# A helical minibinder against a phage head-tail adapter protein

The starting design was a minibinder of 63 residues, folded into three helices and set against the strands of its target, a phage head-tail adapter protein.

Target sequence: MINITKKLRHLVEVYGMSTTTNSLGENDSTPQLLKKAYCEIIPLNSSVKDGKANTENNQHQFKFTFRIKSIQGIKKDWFFLFEDLKYQVIYFNRDFKDNQFMEVFCIRTEE

Starting binder sequence: SPYHDRDARKLVSKALKKGYSKGEARQVAKRFAKKNNMDKDDAKYPVEIVVQIYEMRKAELAQ

Predicted starting complex, target first:
């Protein structure tokens, strides 16, 4: 049985961005599928019962936890696809314990 | 459902439709991991998950 891996059970597509400059000097950024990786996805909805946490900046936020080697080179312009929904990276933290996991905070941008 | 791995479910369904054995399904999962550039530790998940789903689905079909 896979005890530690039970938490990292969601397989997502990991997209980075490739930037090119056209003949007019304009930057053109296109998504590039890099890999698939397992992670844990936790919704970050308001858990407070005060009723005041209903702001748009909290809506559709999710914490993705990856093995750090699975997500090497992550940048804030990356996004993940899971079940046809796009999750845009906002910021990420390295798990300081044993340096084995990375938490990536995302906002879902499409329905 | 504890199985949110859409790709693993697809691999198992294809393997069962083709009459693949458990060992053959395991090989499909290994090829899938290589195709998708999966990290070494992640790559063992498709094999283990596919085998688990394969056994579960085969039991369901026997009902």
């Amino acid at each position: 049985m896979i005890n530690i891996t039970k938490k990292l059970r969601h397989l997502v597509e990991v997209y980075g961005m490739s930037t090119t400059t056209n003949s007019l000097g304009e930057n053109d950024s296109t998504p590039q599928l890099l890999k698939k990786a397992y992670c844990e996805i936790i919704p970050l909805n308001s858990s407070v019962k005060d009723g005041k946490a209903n702001t748009e900046n909290n809506q559709h936020q999710f914490k993705f936890t990856f093995r750090i080697k699975s997500i090497q080179g992550i940048k804030k312009d990356w996004f993940f696809l899971f079940e046809d929904l796009k999750y845009q990276v906002i910021y990420f933290n390295r798990d300081f314990k044993d340096n084995q996991f990375m938490e990536v905070f995302c906002i879902r941008t499409e329905e | 459902s504890p199985y949110h791995d859409r790709d693993a479910r697809k691999l198992v369904s294809k393997a069962l439709k083709k009459g693949y054995s458990k060992g053959e399904a395991r090989q499909v999962a290994k090829r899938f991991a290589k195709k998708n550039n999966m990290d070494k530790d992640d790559a063992k998940y498709p094999v283990e998950i596919v085998v688990q789903i394969y056994e579960m689905r085969k039991a369901e079909l026997a009902q």

Much of the interface ran from the end of the binder's helix 2, through a short loop, into helix 3. Binder N36 and N37 hydrogen-bonded to the target backbone at K36 and L34, respectively, while binder F32 and M38 rested against target K36. Binder D39, D41 and D42 formed an acidic cluster facing target R67, K69 and S70, and binder Y45 and P46 lay against target Y38. Near the binder's N terminus, D5 hydrogen-bonded to that same tyrosine and D7 paired with target K36.

All structures and binding effects described here were computed, and only experiments could confirm them. Each trial made one or more swaps in the parent sequence, the best binder design up to that point.

## The binder's helices and the target's L11–Y38 patch

Trial 1 made the swap A29G, which left predicted binding about the same. Position 29 lay in binder helix 2 and had no lasting contact with the target as either alanine or glycine. Glycine generally makes a helix less stable, but no clear cost appeared here. The parent sequence kept its alanine.

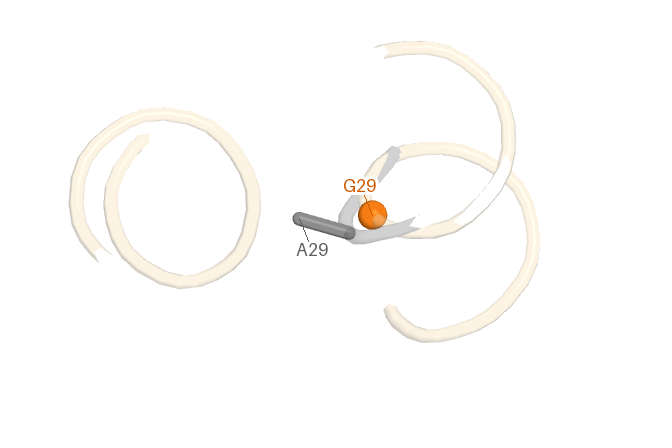
The A29G swap, with the old side chain in gray and the new in orange; target residues, blue in the close-ups, are too distant to appear here. Dashes in these pictures mark polar contacts in a single prediction; the text counts only contacts that most of the models share.

Trial 2, K14R, gave a comparable predicted binder. The swap preserved a positive charge in helix 1, and neither lysine nor arginine engaged the target in a sustained way. With no interaction made or broken at that site, the result was unsurprising, and the swap was not adopted.

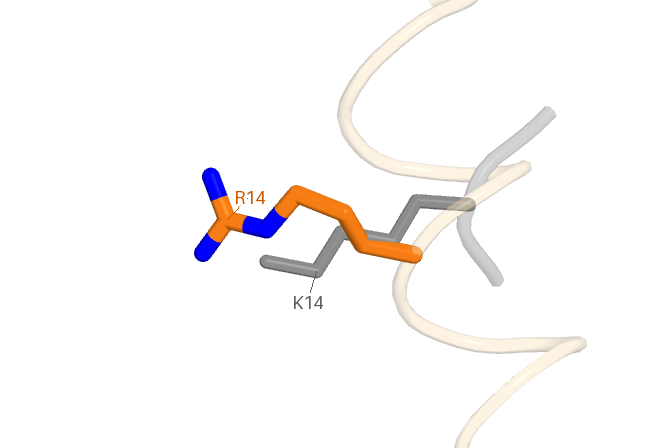
The K14R swap, with no target residue near enough to be drawn.

In trial 3, P46S produced a far better predicted binder. Proline and serine both sat against target Y38, so the contacts did not explain the gain. A likely reason lay in the binder's own backbone. Position 46 was in helix 3, and proline lacks the amide hydrogen used in helical hydrogen bonding, while its ring crowds the preceding turn. Serine may have let this part of the helix settle more comfortably against the target. The variant became the parent sequence.

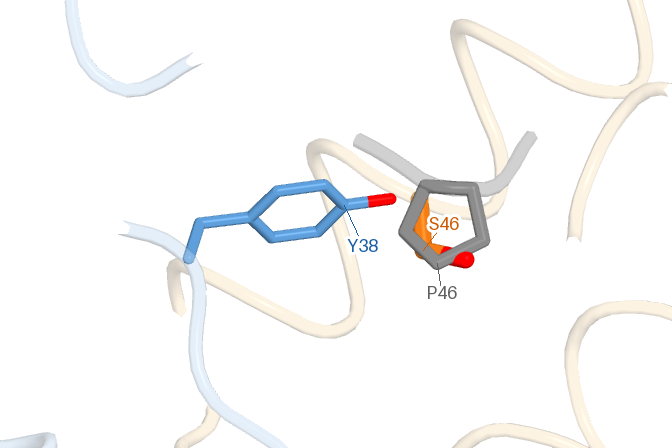
The P46S swap beside target Y38.

Trial 4 combined P2I+K14R+S46F+I53L, and the result was a better predicted binder. Binder positions 2, 14 and 53 had no persistent target contact before or after. At position 46, serine had touched only target Y38, whereas phenylalanine reached target L11 as well. Elsewhere, binder R6 gained a salt bridge to target D84. Binder D5 shifted its packing from target Y38 to L11, binder F32 shifted from target L11 to K36, and binder I49 lost contact with target Y38.

A leucine and a tyrosine offer a largely nonpolar surface that suits an aromatic ring, which made S46F a plausible contributor. The swaps arrived together, however, so the gain could not be assigned to any one of them. All four were carried into the new parent sequence.

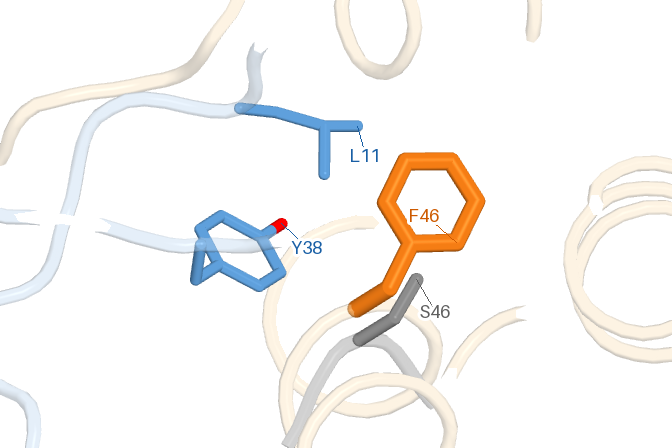
The S46F swap with target L11 and Y38.

With F46W in trial 5, the design was neither a better nor a poorer predicted binder to any clear degree. Tryptophan covered target L11 and Y38, as phenylalanine had. Binder Y3 gained a hydrogen bond to target E83, while binder D5 lost its hydrogen bond to target Y38 and binder D7 came away from target L11. The patch appeared to have room for a larger ring without rewarding it, and F46 stayed.

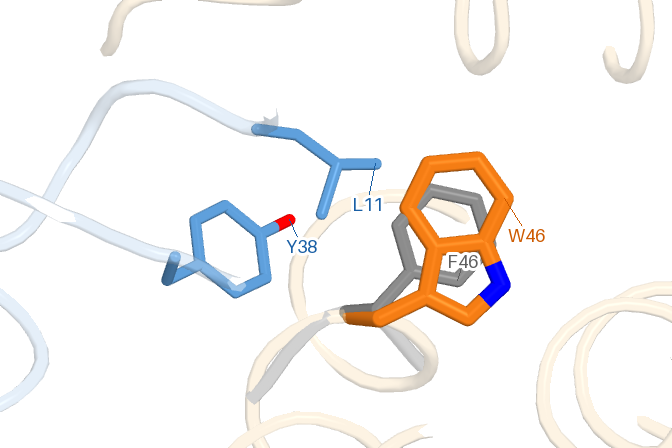
The F46W swap with target L11 and Y38.

## The binder's acidic cluster and N-terminal segment

Trial 6, R6Y+N36E+D39Q+D42E, yielded a far poorer predicted binder. The variant could not be placed reliably on the target, so only the old contacts could guide interpretation. In the parent sequence, binder R6 paired with target D84, and binder N36 shared a backbone hydrogen bond with target K36. Binder D39 formed a salt bridge with target R67 and lay against target K69 and S70.

Binder D42 was especially well connected: it paired with target R67, hydrogen-bonded to target S70 and the backbone of target Y38, and rested against that tyrosine. The swaps removed the charges at binder positions 6 and 39, added one at 36 and lengthened the acid at 42. Any of these could have done harm, and none was kept.

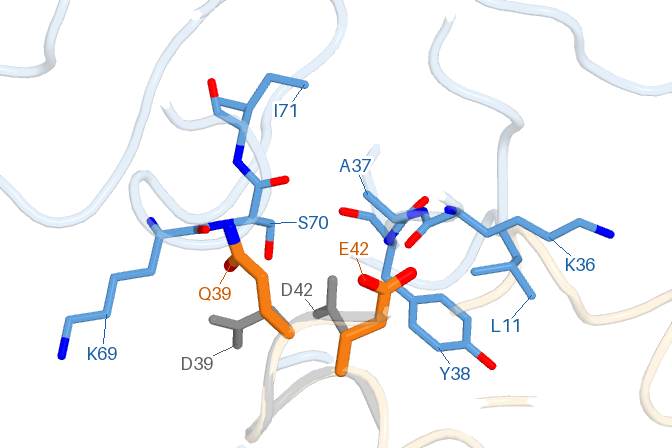
D42E and D39Q, overlaid on the parent's pose, near target residues including K36, Y38, K69 and S70.

Trial 7 introduced Y3V+N37D+D42Y+Y45H and also gave a much poorer predicted binder. No dependable bound arrangement emerged. Beforehand, binder Y3 had lain against target R9 and H10, and binder Y45 against target Y38. Binder N37 had touched target K35 and hydrogen-bonded to the backbone of target L34. Aspartate cannot donate a side-chain hydrogen bond as asparagine can, and D42Y put a bulky neutral ring in place of a compact acid. Both were possible causes, as were the smaller side chains at 3 and 45. The parent sequence stood.

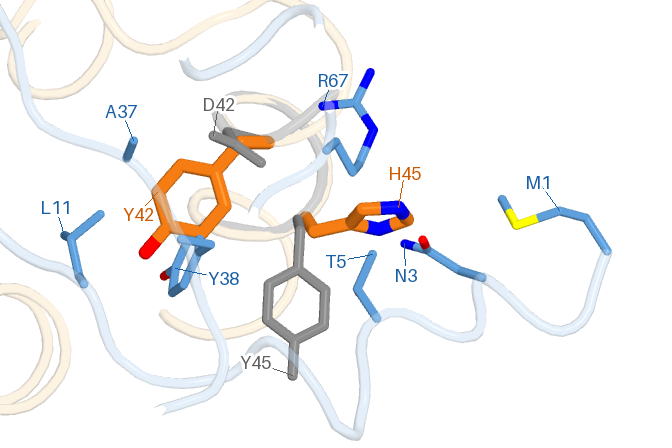
D42Y and Y45H, overlaid on the parent's pose, near target residues including T5, L11, Y38 and R67.

The single swap D5S, in trial 8, made little difference to predicted binding. In the binder's N-terminal loop, aspartate had touched target L11 and hydrogen-bonded to target Y38. Serine kept only the leucine contact. The hydrogen bond therefore seemed dispensable, perhaps because water can satisfy polar groups on a loop about equally well. The parent sequence retained D5.

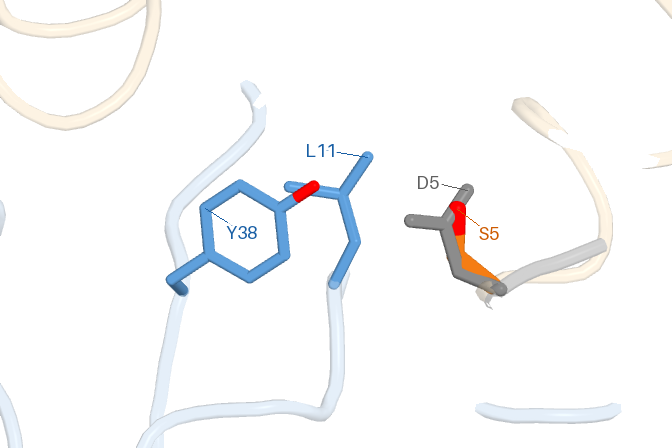
The D5S swap with target L11 and Y38.

Trial 9 tested D42A, and this variant was a far poorer predicted binder. Its position on the target became uncertain. Alanine is well suited to a helix, so a loss of helical tendency was an unlikely explanation. More probably the interface depended on the missing carboxylate, which had linked binder helix 3 to target R67, S70 and the Y38 backbone at once. The aspartate was retained.

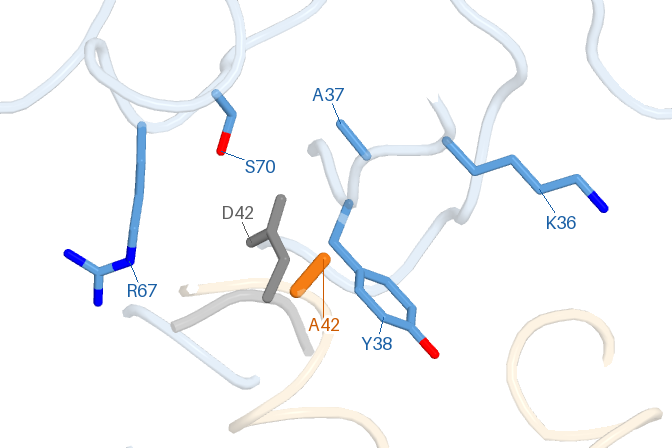
The D42A swap among target K36, A37, Y38, R67 and S70.

In trial 10, D5S+K22A+K35R+E55L gave a predicted binder on a par with the parent sequence. Binder S5 again touched target L11 without the hydrogen bond to target Y38, and binder Y3 picked up a hydrogen bond to target E83. Binder positions 22 and 35 in helix 2 and 55 in helix 3 had no regular partner on the target with either side chain. The combination was tolerated but was not carried forward.

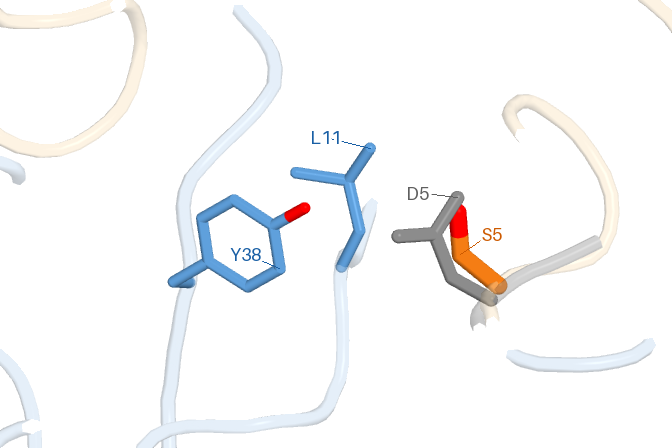
The D5S swap of trial 10, beside target L11 and Y38.

R6Q+D39H+D42Y+Y45F, in trial 11, made the design a much poorer predicted binder. There was no trustworthy model of the complex from which to read new contacts. The swaps took away the binder arginine that had paired with target D84, along with binder acids that had paired with target R67. Y45F was chemically milder, preserving the ring that had met target Y38. Given trial 9, losing D42 might have been enough, although this combination could not show it. The parent sequence was unchanged.

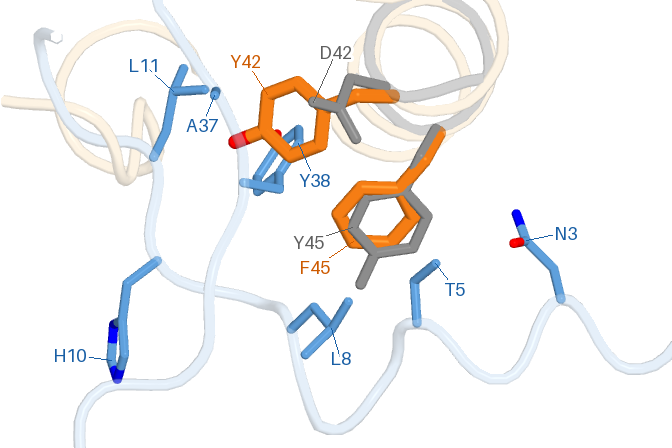
Y45F and D42Y, overlaid on the parent's pose, near target residues including T5, L11, A37 and Y38.

Trial 12 made the swap D39R, and a far poorer predicted binder resulted. The aspartate, in the loop before binder helix 3, had paired with target R67 and nestled against target K69 and S70. With arginine, the binder found no convincing placement. A long, positively charged side chain would have faced an arginine and a lysine on the target, so repulsion, crowding or both were reasonable explanations. D39 remained.

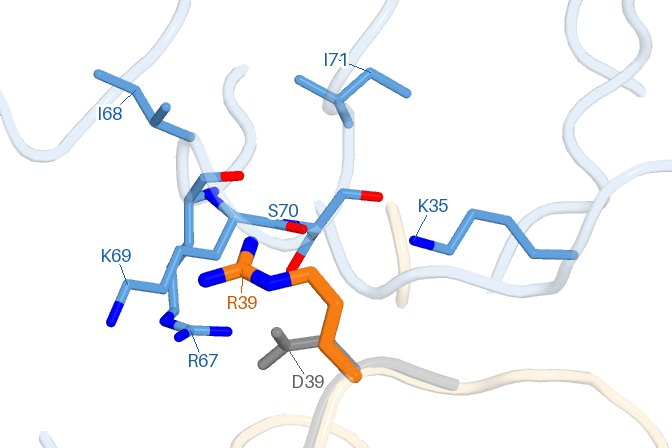
D39R, overlaid on the parent's pose, near target residues including K35, R67, K69 and S70.

On its own in trial 13, D42Y gave a much poorer predicted binder. Again the bound arrangement was unresolved. Tyrosine has a hydroxyl for hydrogen bonding, but holds it far from the backbone and has no negative charge to offer target R67. Since small alanine and large tyrosine had both failed, the shared loss of the carboxylate was the simplest inference. This swap, also present in trials 7 and 11, could have sufficed to explain those results. It was discarded.

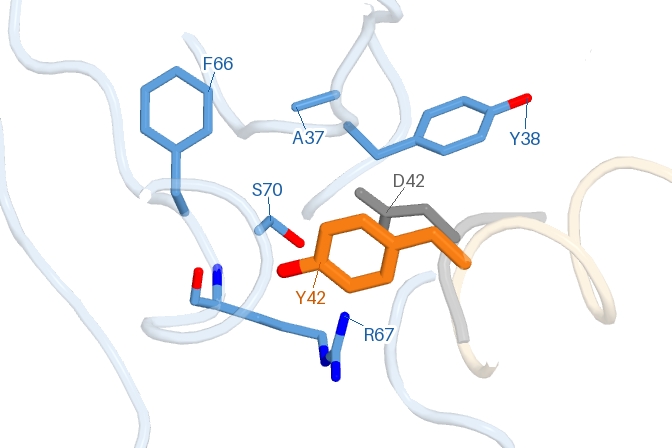
D42Y, overlaid on the parent's pose, among target A37, Y38, F66, R67 and S70.

## Along the target's strands

Trial 14, N36Q, produced a poorer predicted binder. At the end of binder helix 2, glutamine preserved both the backbone hydrogen bond and the packing that asparagine had made with target K36. The losses appeared in the binder's N-terminal loop, where Y3 no longer touched target R9 and D5 no longer touched target L11. The extra methylene may have shifted how the binder sat, though the local contacts did not reveal how. The parent sequence kept N36.

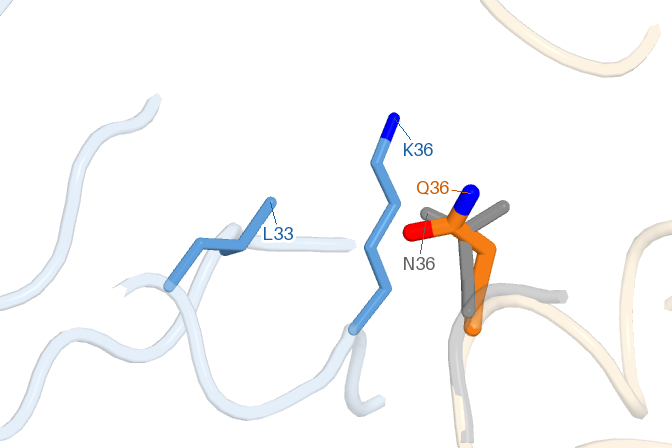
The N36Q swap beside target L33 and K36.

In trial 15, F46P turned the design into a far poorer predicted binder. Proline still met target Y38 but did not reach target L11. Binder F32 gained contact with that leucine, binder Y45 formed a hydrogen bond to target T5, and binder M38 lost contact with target K36. Serine had also lacked the leucine contact and yet had greatly outperformed proline, so a disturbed helix 3 probably accounted for at least part of the drop. F46 was kept.

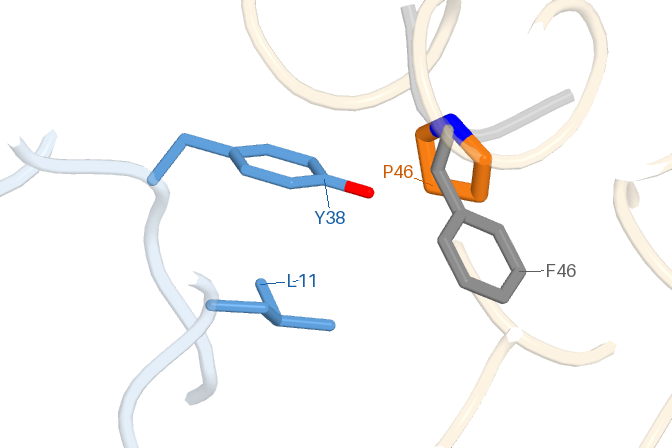
The F46P swap with target L11 and Y38.

Trial 16 brought together Y3Q+D5F+N36W+D42M, giving a much poorer predicted binder. The variant had no reliable position on the target. It lacked the binder ring that had lain against target R9 and H10, and it carried bulky aromatics at binder positions 5 and 36, which had faced target L11 and K36. Methionine at 42 could not reproduce the aspartate's salt bridge or its strong hydrogen bonds. That loss fitted the earlier single swaps, but the other changes could also have contributed. None entered the parent sequence.

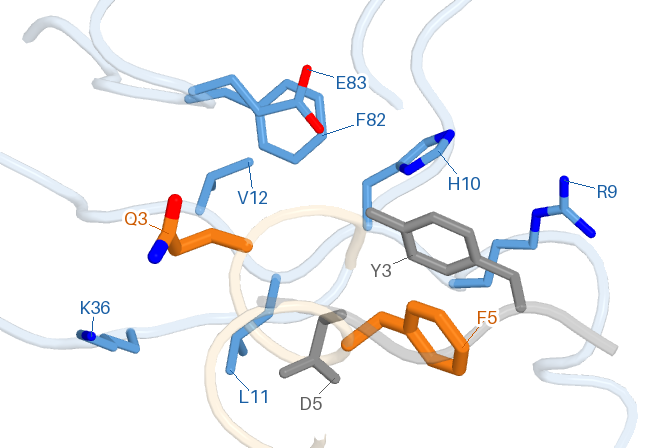
D5F and Y3Q, overlaid on the parent's pose, near target residues including R9, H10, L11 and E83.

A far poorer predicted binder came from Y3H+R6N+D42E+E48T in trial 17. Its contacts could not be modelled with confidence. Binder E48 had lacked a stable target partner in the parent sequence, whereas binder Y3 had met target R9 and H10, and binder R6 had paired with target D84. As in trial 6, D42E kept the charge while lengthening the side chain, which may have put the carboxylate out of register with target S70 and the Y38 backbone. Because D42E was never tested alone, that reading remained tentative. The swaps were dropped.

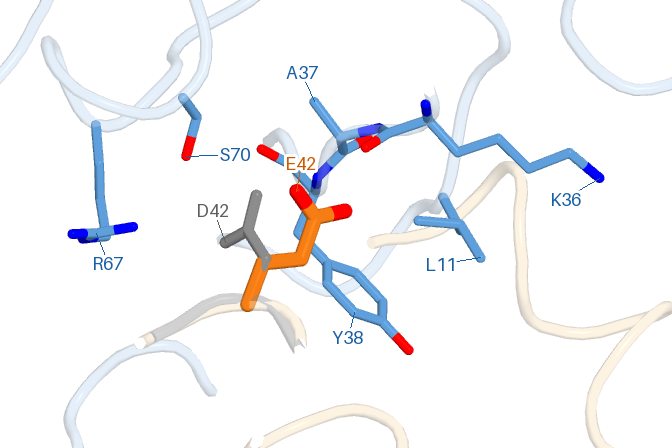
D42E, overlaid on the parent's pose, near target residues including Y38, R67 and S70.

## Around target R67

Trial 18, D41Q, left predicted binding essentially level. In binder helix 3, aspartate had both touched target R67 and formed a salt bridge with it. Glutamine kept the contact without the charge pairing. Binder D39 and D42 were still available to balance the arginine, which may explain why this acid could be spared. The parent sequence kept D41.

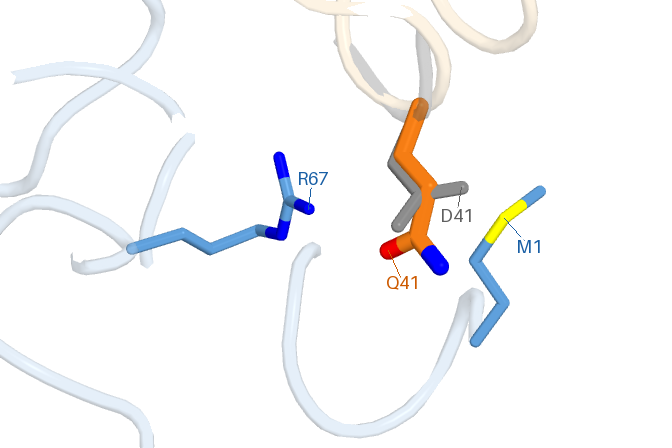
The D41Q swap with target M1 and R67.

In trial 19, D39E gave about as good a predicted binder as the parent sequence. Glutamate stayed against target K69 and S70 but lost the salt bridge to target R67. That bridge therefore seemed unnecessary, suggesting that D39R had suffered from its positive charge or bulk more than from the loss of the pairing. The swap was not adopted.

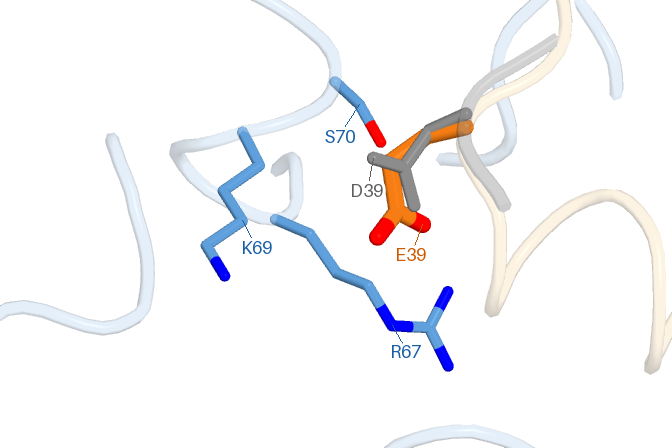
The D39E swap with target R67, K69 and S70.

## The whole interface

The best design was the parent sequence established in trial 4, which differed from the start by P2I+K14R+P46F+I53L. It was a far better predicted binder than the starting design, and its interface was modelled with confidence.

Final binder sequence: SIYHDRDARKLVSRALKKGYSKGEARQVAKRFAKKNNMDKDDAKYFVEIVVQLYEMRKAELAQ

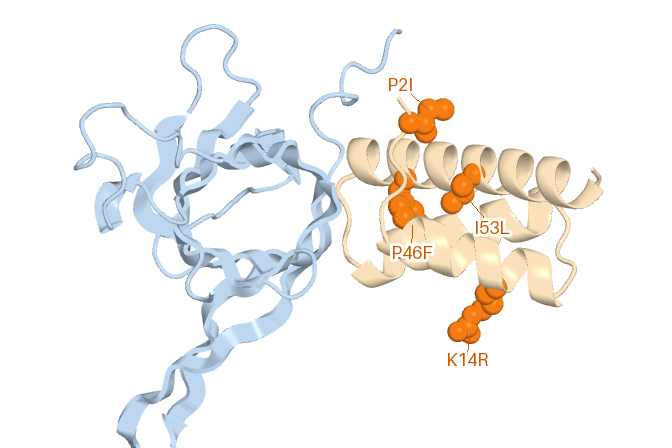
The final complex, with the target in pale blue, the binder in pale orange and the side chains that differ from the start as orange spheres.

The predictions favored a binder with aspartate at 42, placed to meet target R67, S70 and the Y38 backbone together. One helical turn away, at binder position 46, they favored replacing proline. Serine already brought a large gain there, and the best design covered target L11 and Y38 with phenylalanine, for which tryptophan was a comparable substitute. Either acid suited binder position 39, beside target K69, and asparagine was preferred to glutamine at binder position 36.

The charges on binder D5 and D41 could each be given up with little predicted effect. Binder Y3, R6, N37 and Y45 also lined the interface, but were changed only alongside D42, so their separate importance remained unknown. Above all, the predictions favored avoiding proline at binder position 46, arginine at 39 and any loss of the carboxylate at 42.